The binder covered a patch on a bacterial nucleotidyltransferase domain-containing protein where a helix lies beside a short strand. The helix offered leucine and alanine side chains followed by glutamates, while the strand offered exposed backbone and an aspartate. The binder was a 117-residue nanobody, and both chains are numbered sequentially here, without an antibody numbering scheme.

Target sequence: MTDGLTPEKRKAIVDTLTANPKVERIVLFGSRAIGTFRTTSDIDIALFGENLTLSDQAALAEAIAELPIAQRVDLLVYHSIENATLREEINQHGVEWFARDKLISG

Starting nanobody: EVQLVESGGGLVQPGGSLTLSCAASGFPVSERLMAWYRQAPGKKRELVAFIQDSGRTYYMDSVKGRFTISRDNAKNSVYLQMNSLRAEDTAVYYCAANRPGKPGGSWGQGTLVTVSS

Backbone model:
């Protein structure tokens, strides 16, 4: 990984967020996704899930805040983003950390 | 001892503005997710806006562009600026500091906002 995070930190974040089954995808964005980060840079995470509410976002942010991670973790819910430039950044430069298995093979 | 005291509610005409204040004690507001909830008569309490420890702010869809949550770390206070108020904004507004397991695990007694002609 070229995002400056250990596999252990990434796993802790992913496990915490995916405990909510409404979370369908987790995408890293911002400086860590494009490689311009510093050691102290925030960890910017976009959450995808049609059924994620503002209350879900608040609860997940609180759960993340309890992790022993020095960097701040900012959570955004993708479908709630109104800023088109930010949506484009996430879509074009985001790094997928998790996608829930949605395919049903027949 | 964690305490949250809301103030600033009142009666206002549609299209008007109010600023709600939440004075916190027992913890620094900069270290927790701080939120405003509201409860209209006969309805469930709903999350209106929150501010993360990073300073990023988030809003329910119906208030985006009209309400602004902010905080003043020196005064250990959180605010909700409410503009372009509508009748459907009528509710008791609660300040909350979220803790694991419960929305509004610490919150105050609320402040009533009435939007009426």
């Amino acid at each position: 990984m070229t995002d400056g995070l250990t596999p252990e930190k990434r796993k802790a974040i992913v496990d915490t967020l995916t405990a909510n089954p409404k979370v369908e995808r987790i995408v890293l964005f911002g400086s860590r996704a494009i490689g311009t980060f510093r050691t102290t840079s925030d960890i910017d995470i976009a959450l995808f899930g049609e059924n994620l509410t503002l209350s879900d976002q608040a609860a997940l942010a609180e759960a993340i805040a309890e992790l022993p991670i020095a960097q701040r973790v900012d959570l955004l819910v993708y479908h709630s983003i109104e800023n088109a430039t930010l949506r484009e950044e996430i879509n074009q430069h985001g790094v997928e950390w998790f996608a829930r298995d949605k395919l049903i093979s027949g | 001892e964690v305490q949250l005291v809301e103030s600033g509610g009142g009666l206002v005409q549609p299209g008007g503005s109010l600023t709600l204040s939440c004075a916190a004690s027992g913890f620094p507001v900069s270290e927790r997710l701080m939120a405003w909830y509201r409860q209209a008569p006969g309805k469930k309490r709903e999350l209106v806006a929150f501010i993360q420890d990073s300073g990023r702010t988030y809003y329910m869809d119906s208030v985006k562009g009209r309400f602004t949550i902010s905080r003043d770390n020196a005064k250990n206070s959180v605010y909700l600026q409410m503009n372009s108020l509508r009748a459907e904004d009528t509710a008791v507004y609660y300040c909350a500091a979220n803790r694991p397991g419960k929305p509004g695990g610490s919150w105050g007694q609320g402040t009533l906002v009435t939007v009426s002609s």

Every structure and effect described here came from computational prediction, and none was measured.

In the starting design, the binder's Leu33, Leu47 and Phe50 lay against the target helix. From CDR2, Asp53, Ser54, Arg56 and Tyr58 reached the strand and its surroundings, and in CDR3 the backbone of Arg99 hydrogen-bonded to target Glu62. Each mutant was built on the incumbent, meaning the best design up to that point, and compared with it.

S54N+Y58D, in CDR2, was predicted to be a worse binder. Ser54 had hydrogen-bonded to target Asp74, while Tyr58 had rested on target Gln57 and Leu76 and bonded to the Leu75 backbone. The mutant had no reliable pose. Adding a carboxylate near an acidic surface may have hurt, but the two substitutions could not be judged separately.

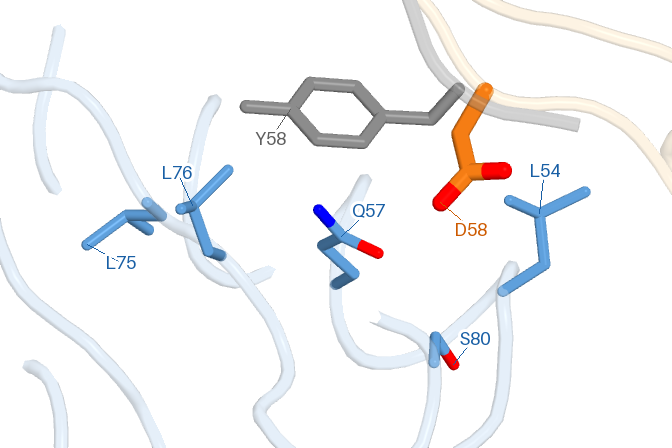
Y58D is shown with target Gln57, Leu75 and Leu76, with the old side chain in gray, the new one in orange and target residues in blue. Dashes in these pictures mark polar contacts in a single prediction; the description keeps to bonds found in a majority of the models.

Predicted affinity after R56W stood below that of the incumbent. Arg56 in CDR2 had formed salt bridges with target Asp44 and Asp74, which a bulky, neutral indole cannot do. That loss was the likely cause, although the mutant could not be placed with confidence.

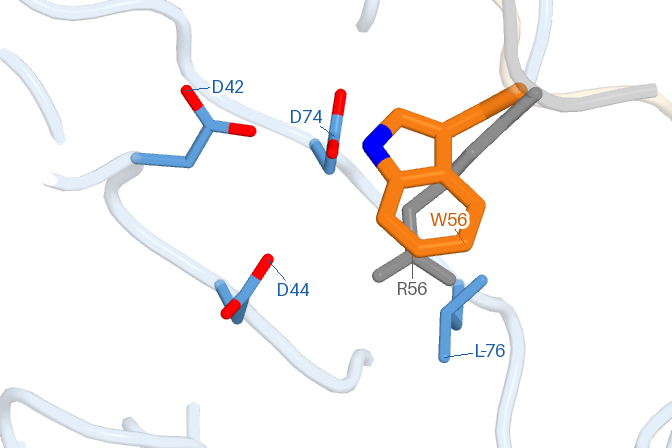
R56W is laid onto the earlier design's pose, near target Asp42, Asp44 and Asp74.

D53R+P100K was computed to enhance affinity and became the incumbent. In CDR2, Asp53 had bonded through its backbone to target Arg72, whereas Arg53 leaned on target Ala65. Position 100 in CDR3 made no lasting contact either way, but binder Gln52 gained a hydrogen bond to the target's Leu75 backbone. Both substitutions made the binder more positive, which plausibly suited this acidic site.

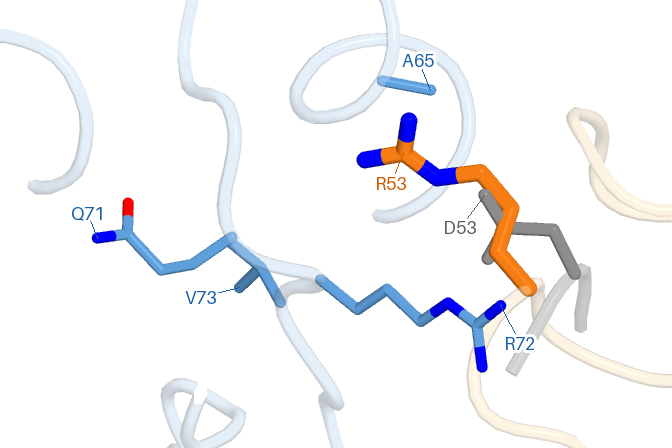
D53R is shown with target Ala65, Arg72 and Val73.

Against the incumbent, Q52H lost heavily on predicted affinity. It replaced the CDR2 glutamine that had just engaged the target's Leu75 backbone, and no dependable pose remained. A shorter, stiffer imidazole probably could not reproduce the amide's hydrogen-bond geometry.

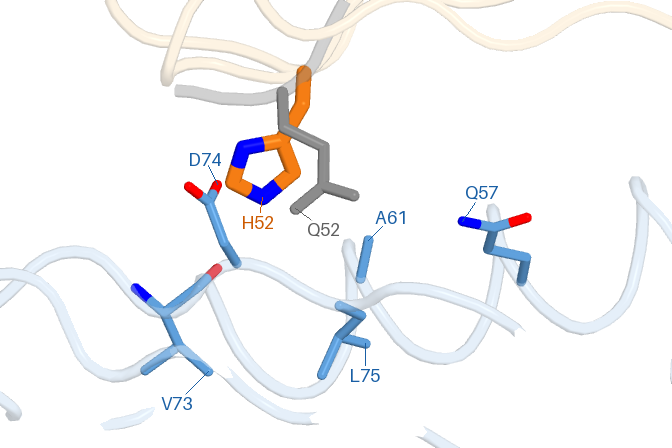
Q52H is shown with target Ala61, Asp74 and Leu75.

S54Y+Y59M rendered the binder far less potent in the prediction. Of these CDR2 residues, Ser54 had fitted against target Asp74 and hydrogen-bonded to it, while Tyr59 had only grazed target Leu54. The mutant's placement was uncertain, but crowding by a large ring at position 54 was a reasonable suspect.

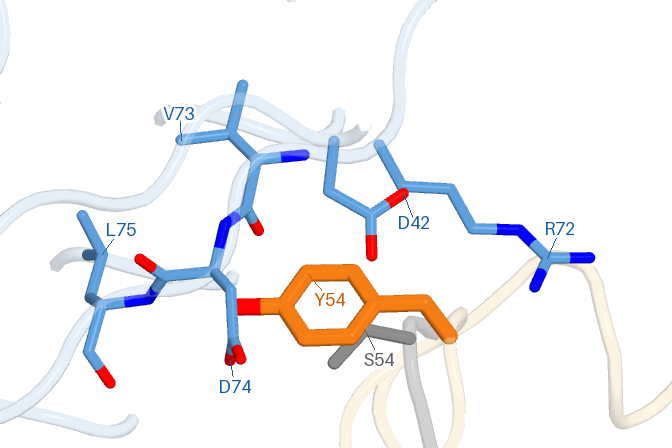
S54Y is overlaid on the earlier design's pose, beside target Asp42, Arg72 and Asp74.

F50N was expected to be a much worse binder. Phe50 in CDR2 had covered Leu54, Gln57 and Ala58 on the target helix. A small polar amide presumably left this largely nonpolar patch poorly filled, and no trustworthy complex emerged.

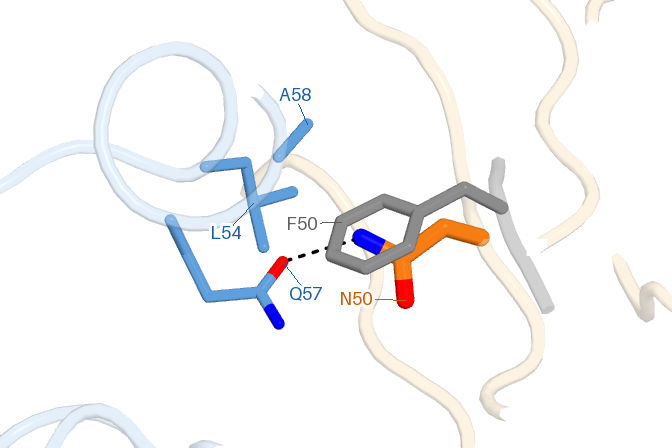
F50N is shown with target Leu54, Gln57 and Ala58.

Modelled affinity after N98S, in CDR3, fell below the incumbent's. Ser98 sat against target Glu62, which Asn98 had only brushed, but neighbouring binder Arg99 lost its salt bridge to that glutamate and its contact with target Ala59. The indirect losses apparently outweighed the local gain.

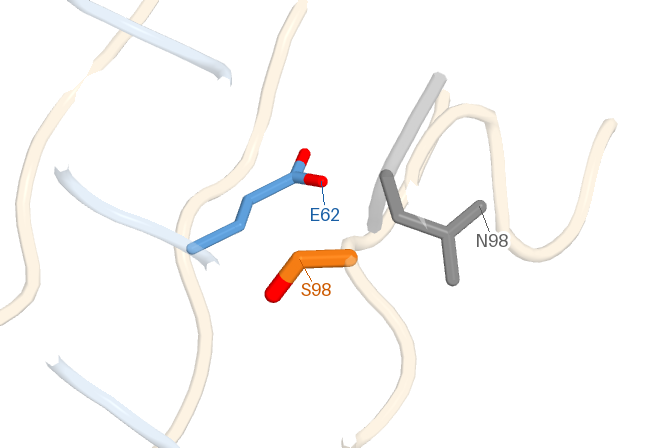
N98S is shown with target Glu62.

L33Y+S54Y was classed by the prediction as strongly affinity-reducing. Leu33 in CDR1 had touched target Ala58, and Ser54 had bonded to target Asp74; the tyrosines gave no reliable pose. This second setback involving Tyr54 reinforced the suspicion of crowding, although S54Y was not isolated in either mutant.

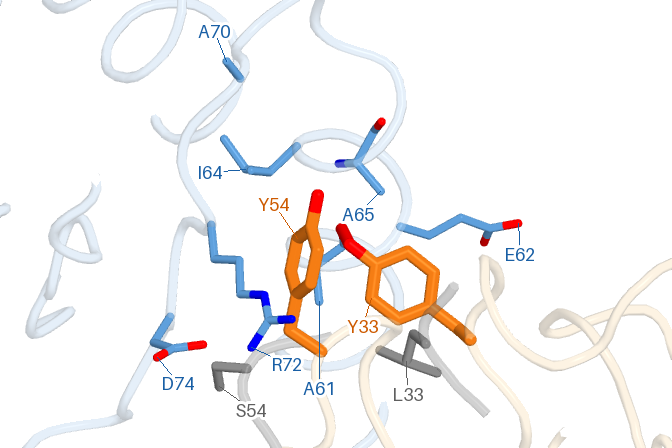
L33Y+S54Y is shown with target Ala61, Glu62, Arg72 and Asp74.

Against the incumbent, S54D+R56K lost by a wide margin on computed affinity. Both original CDR2 residues had held target Asp74, by a hydrogen bond and a salt bridge respectively. With the new pose unresolved, the explanation was tentative: Asp54 may have repelled that carboxylate, and lysine kept arginine's charge without its broad hydrogen-bonding group.

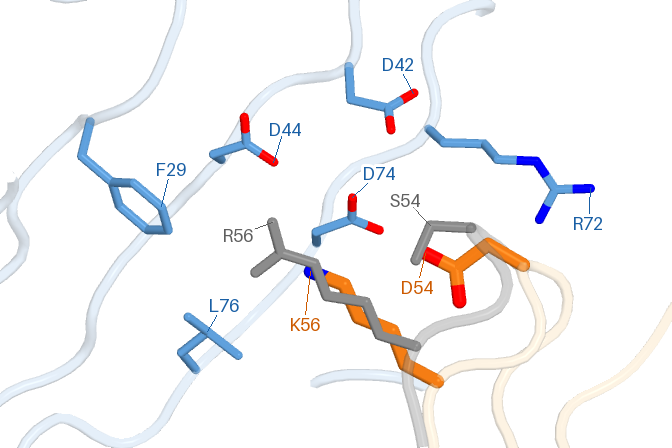
S54D+R56K is shown with target Asp42, Asp44 and Asp74.

G105K made the binder more potent in the prediction and was carried forward. Gly105 in CDR3 had made no steady contact, whereas Lys105 formed a salt bridge with target Glu62. Binder Leu33 also gained contact with that glutamate, while binder Arg99 lost both its bridge to it and its contact with target Ala59. Arg99 had lost the same contacts with N98S, but here another cation took over, which may explain the different outcome.

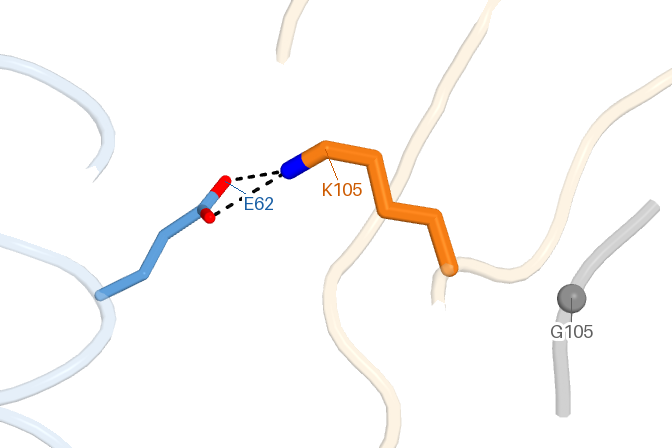
G105K is shown with target Glu62.

N98K was predicted to be a far better binder and became the incumbent. Position 98 stayed against target Glu62, and its hydrogen bond to target Glu66 became a salt bridge. Unlike the serine tried earlier, lysine brought both length and positive charge, which seemed well matched to two glutamates one helical turn apart.

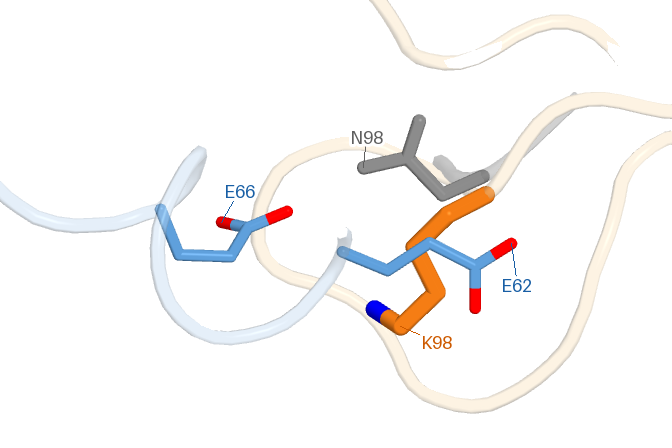
N98K is shown with target Glu62 and Glu66.

Computed affinity after F50V+K100T stood far below the incumbent's. Phe50 had spanned target Leu54, Gln57 and Ala58, while Lys100 had scarcely reached target Glu66. No confident placement followed. Valine was probably too small to replace the ring, though the lost CDR3 charge may also have mattered.

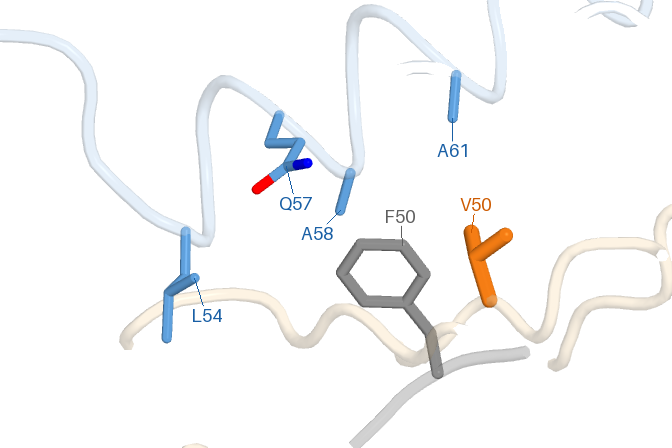
F50V is shown with target Leu54, Gln57, Ala58 and Ala61.

L33F+K105P was computed to reduce affinity sharply. Leu33 had nestled against target Ala58 and Glu62, and Lys105 had paired with the same glutamate. The mutant's pose was unreliable, and either substitution could have been responsible: phenylalanine needs more room, while proline removes the charge and constrains the backbone.

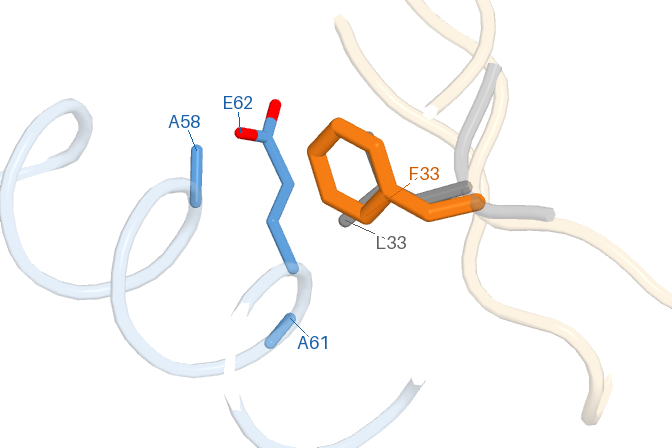
L33F is shown with target Ala58, Ala61 and Glu62.

Against the incumbent, Q52K+K105E lost badly on predicted affinity. It replaced the binder's partners for both the target's Leu75 backbone and its Glu62, leaving no dependable pose. Glu105 would likely have faced a like charge, and Lys52 may have fitted poorly where a neutral amide had been.

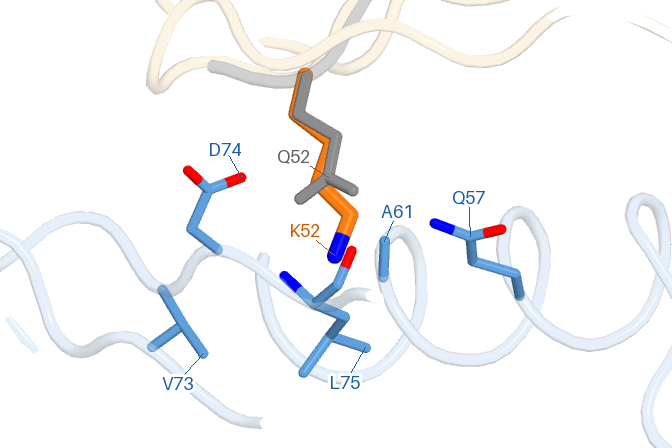
Q52K is laid onto the earlier design's pose, near target Ala61, Asp74 and Leu75.

F50W left the binder far less potent in the modelling. Where phenylalanine had fitted over target Leu54, Gln57 and Ala58, the tryptophan mutant could not be confidently positioned. Aromatic character alone seemed insufficient, perhaps because the indole was too large.

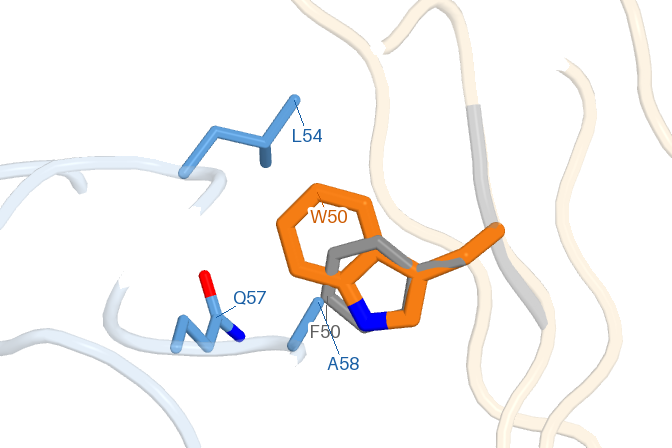
F50W is overlaid on the earlier design's pose, beside target Leu54, Gln57 and Ala58.

P28A+Y58S was expected to be a better binder and was kept. Position 28 in CDR1 had no persistent contact before or after. Ser58 gave up the tyrosine's packing and its bond to the target's Leu75 backbone, and instead hydrogen-bonded to target Gln57. Binder Arg56 settled onto target Leu76 and lost its bridge to target Asp44. A small neutral residue may have freed room without the charge of the earlier Asp58, but these mixed changes did not clearly explain the gain, and Ala28 may have contributed.

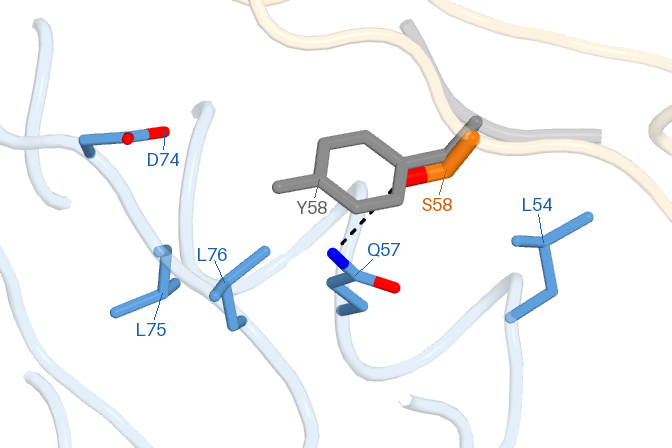
Y58S is shown with target Gln57, Leu75 and Leu76.

Predicted affinity after F50Y+K100Y was below that of the incumbent. Tyr50 kept the helix contacts of Phe50, and Tyr100 lay against target Glu66, which Lys100 had hardly touched. Elsewhere, the binder's framework Lys64 lost a salt bridge with target Glu82. That loss, the added hydroxyl at position 50 or the missing charge at position 100 could each have played a part.

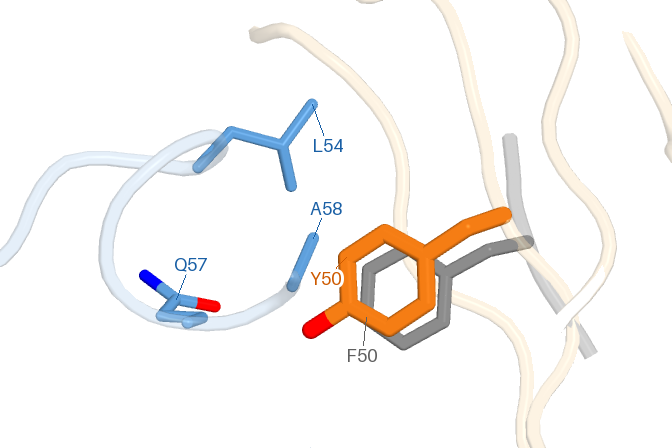
F50Y is shown with target Leu54, Gln57 and Ala58.

The best design overall carried P28A+D53R+Y58S+N98K+P100K+G105K. Its interface was modelled with confidence, and it was predicted to bind far better than the starting nanobody.

Final sequence: EVQLVESGGGLVQPGGSLTLSCAASGFAVSERLMAWYRQAPGKKRELVAFIQRSGRTSYMDSVKGRFTISRDNAKNSVYLQMNSLRAEDTAVYYCAAKRKGKPGKSWGQGTLVTVSS

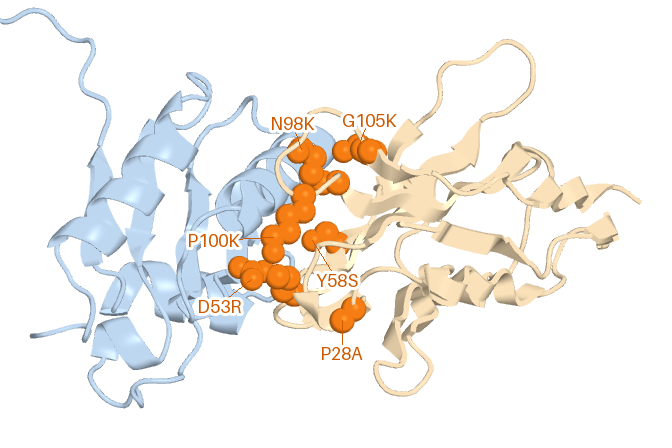
The whole final complex is shown with the target in pale blue, the binder in pale orange and the side chains that differ from the start as orange spheres.

Over the nonpolar part of the target helix, the predictions favored phenylalanine at binder position 50, flanked by Leu33 and Leu47. Along the target strand, they favored the binder's Gln52 for the Leu75 backbone, and its small Ser54 and cationic Arg56 for Asp74. Binder Arg53 and Ser58 bordered this region, meeting target Arg72 and Gln57, though each had arrived with a second substitution. The clearest gains came from lysines at binder positions 98 and 105, facing target Glu62 and Glu66. In the final complex both lysines contacted Glu62, while Glu66 was held by the backbone of binder Gly101.

The predictions disfavored asparagine or tryptophan at binder position 50, histidine at 52, tryptophan at 56 and serine at 98, each tested alone. Paired substitutions also argued, less directly, against valine or tyrosine at 50, aromatic rings at 33 or 54, and new acidic side chains at the interface. Overall, they favored a closely sized hydrophobic centre, neutral hydrogen-bonding groups along the strand, and positive charges within reach of the target's carboxylates.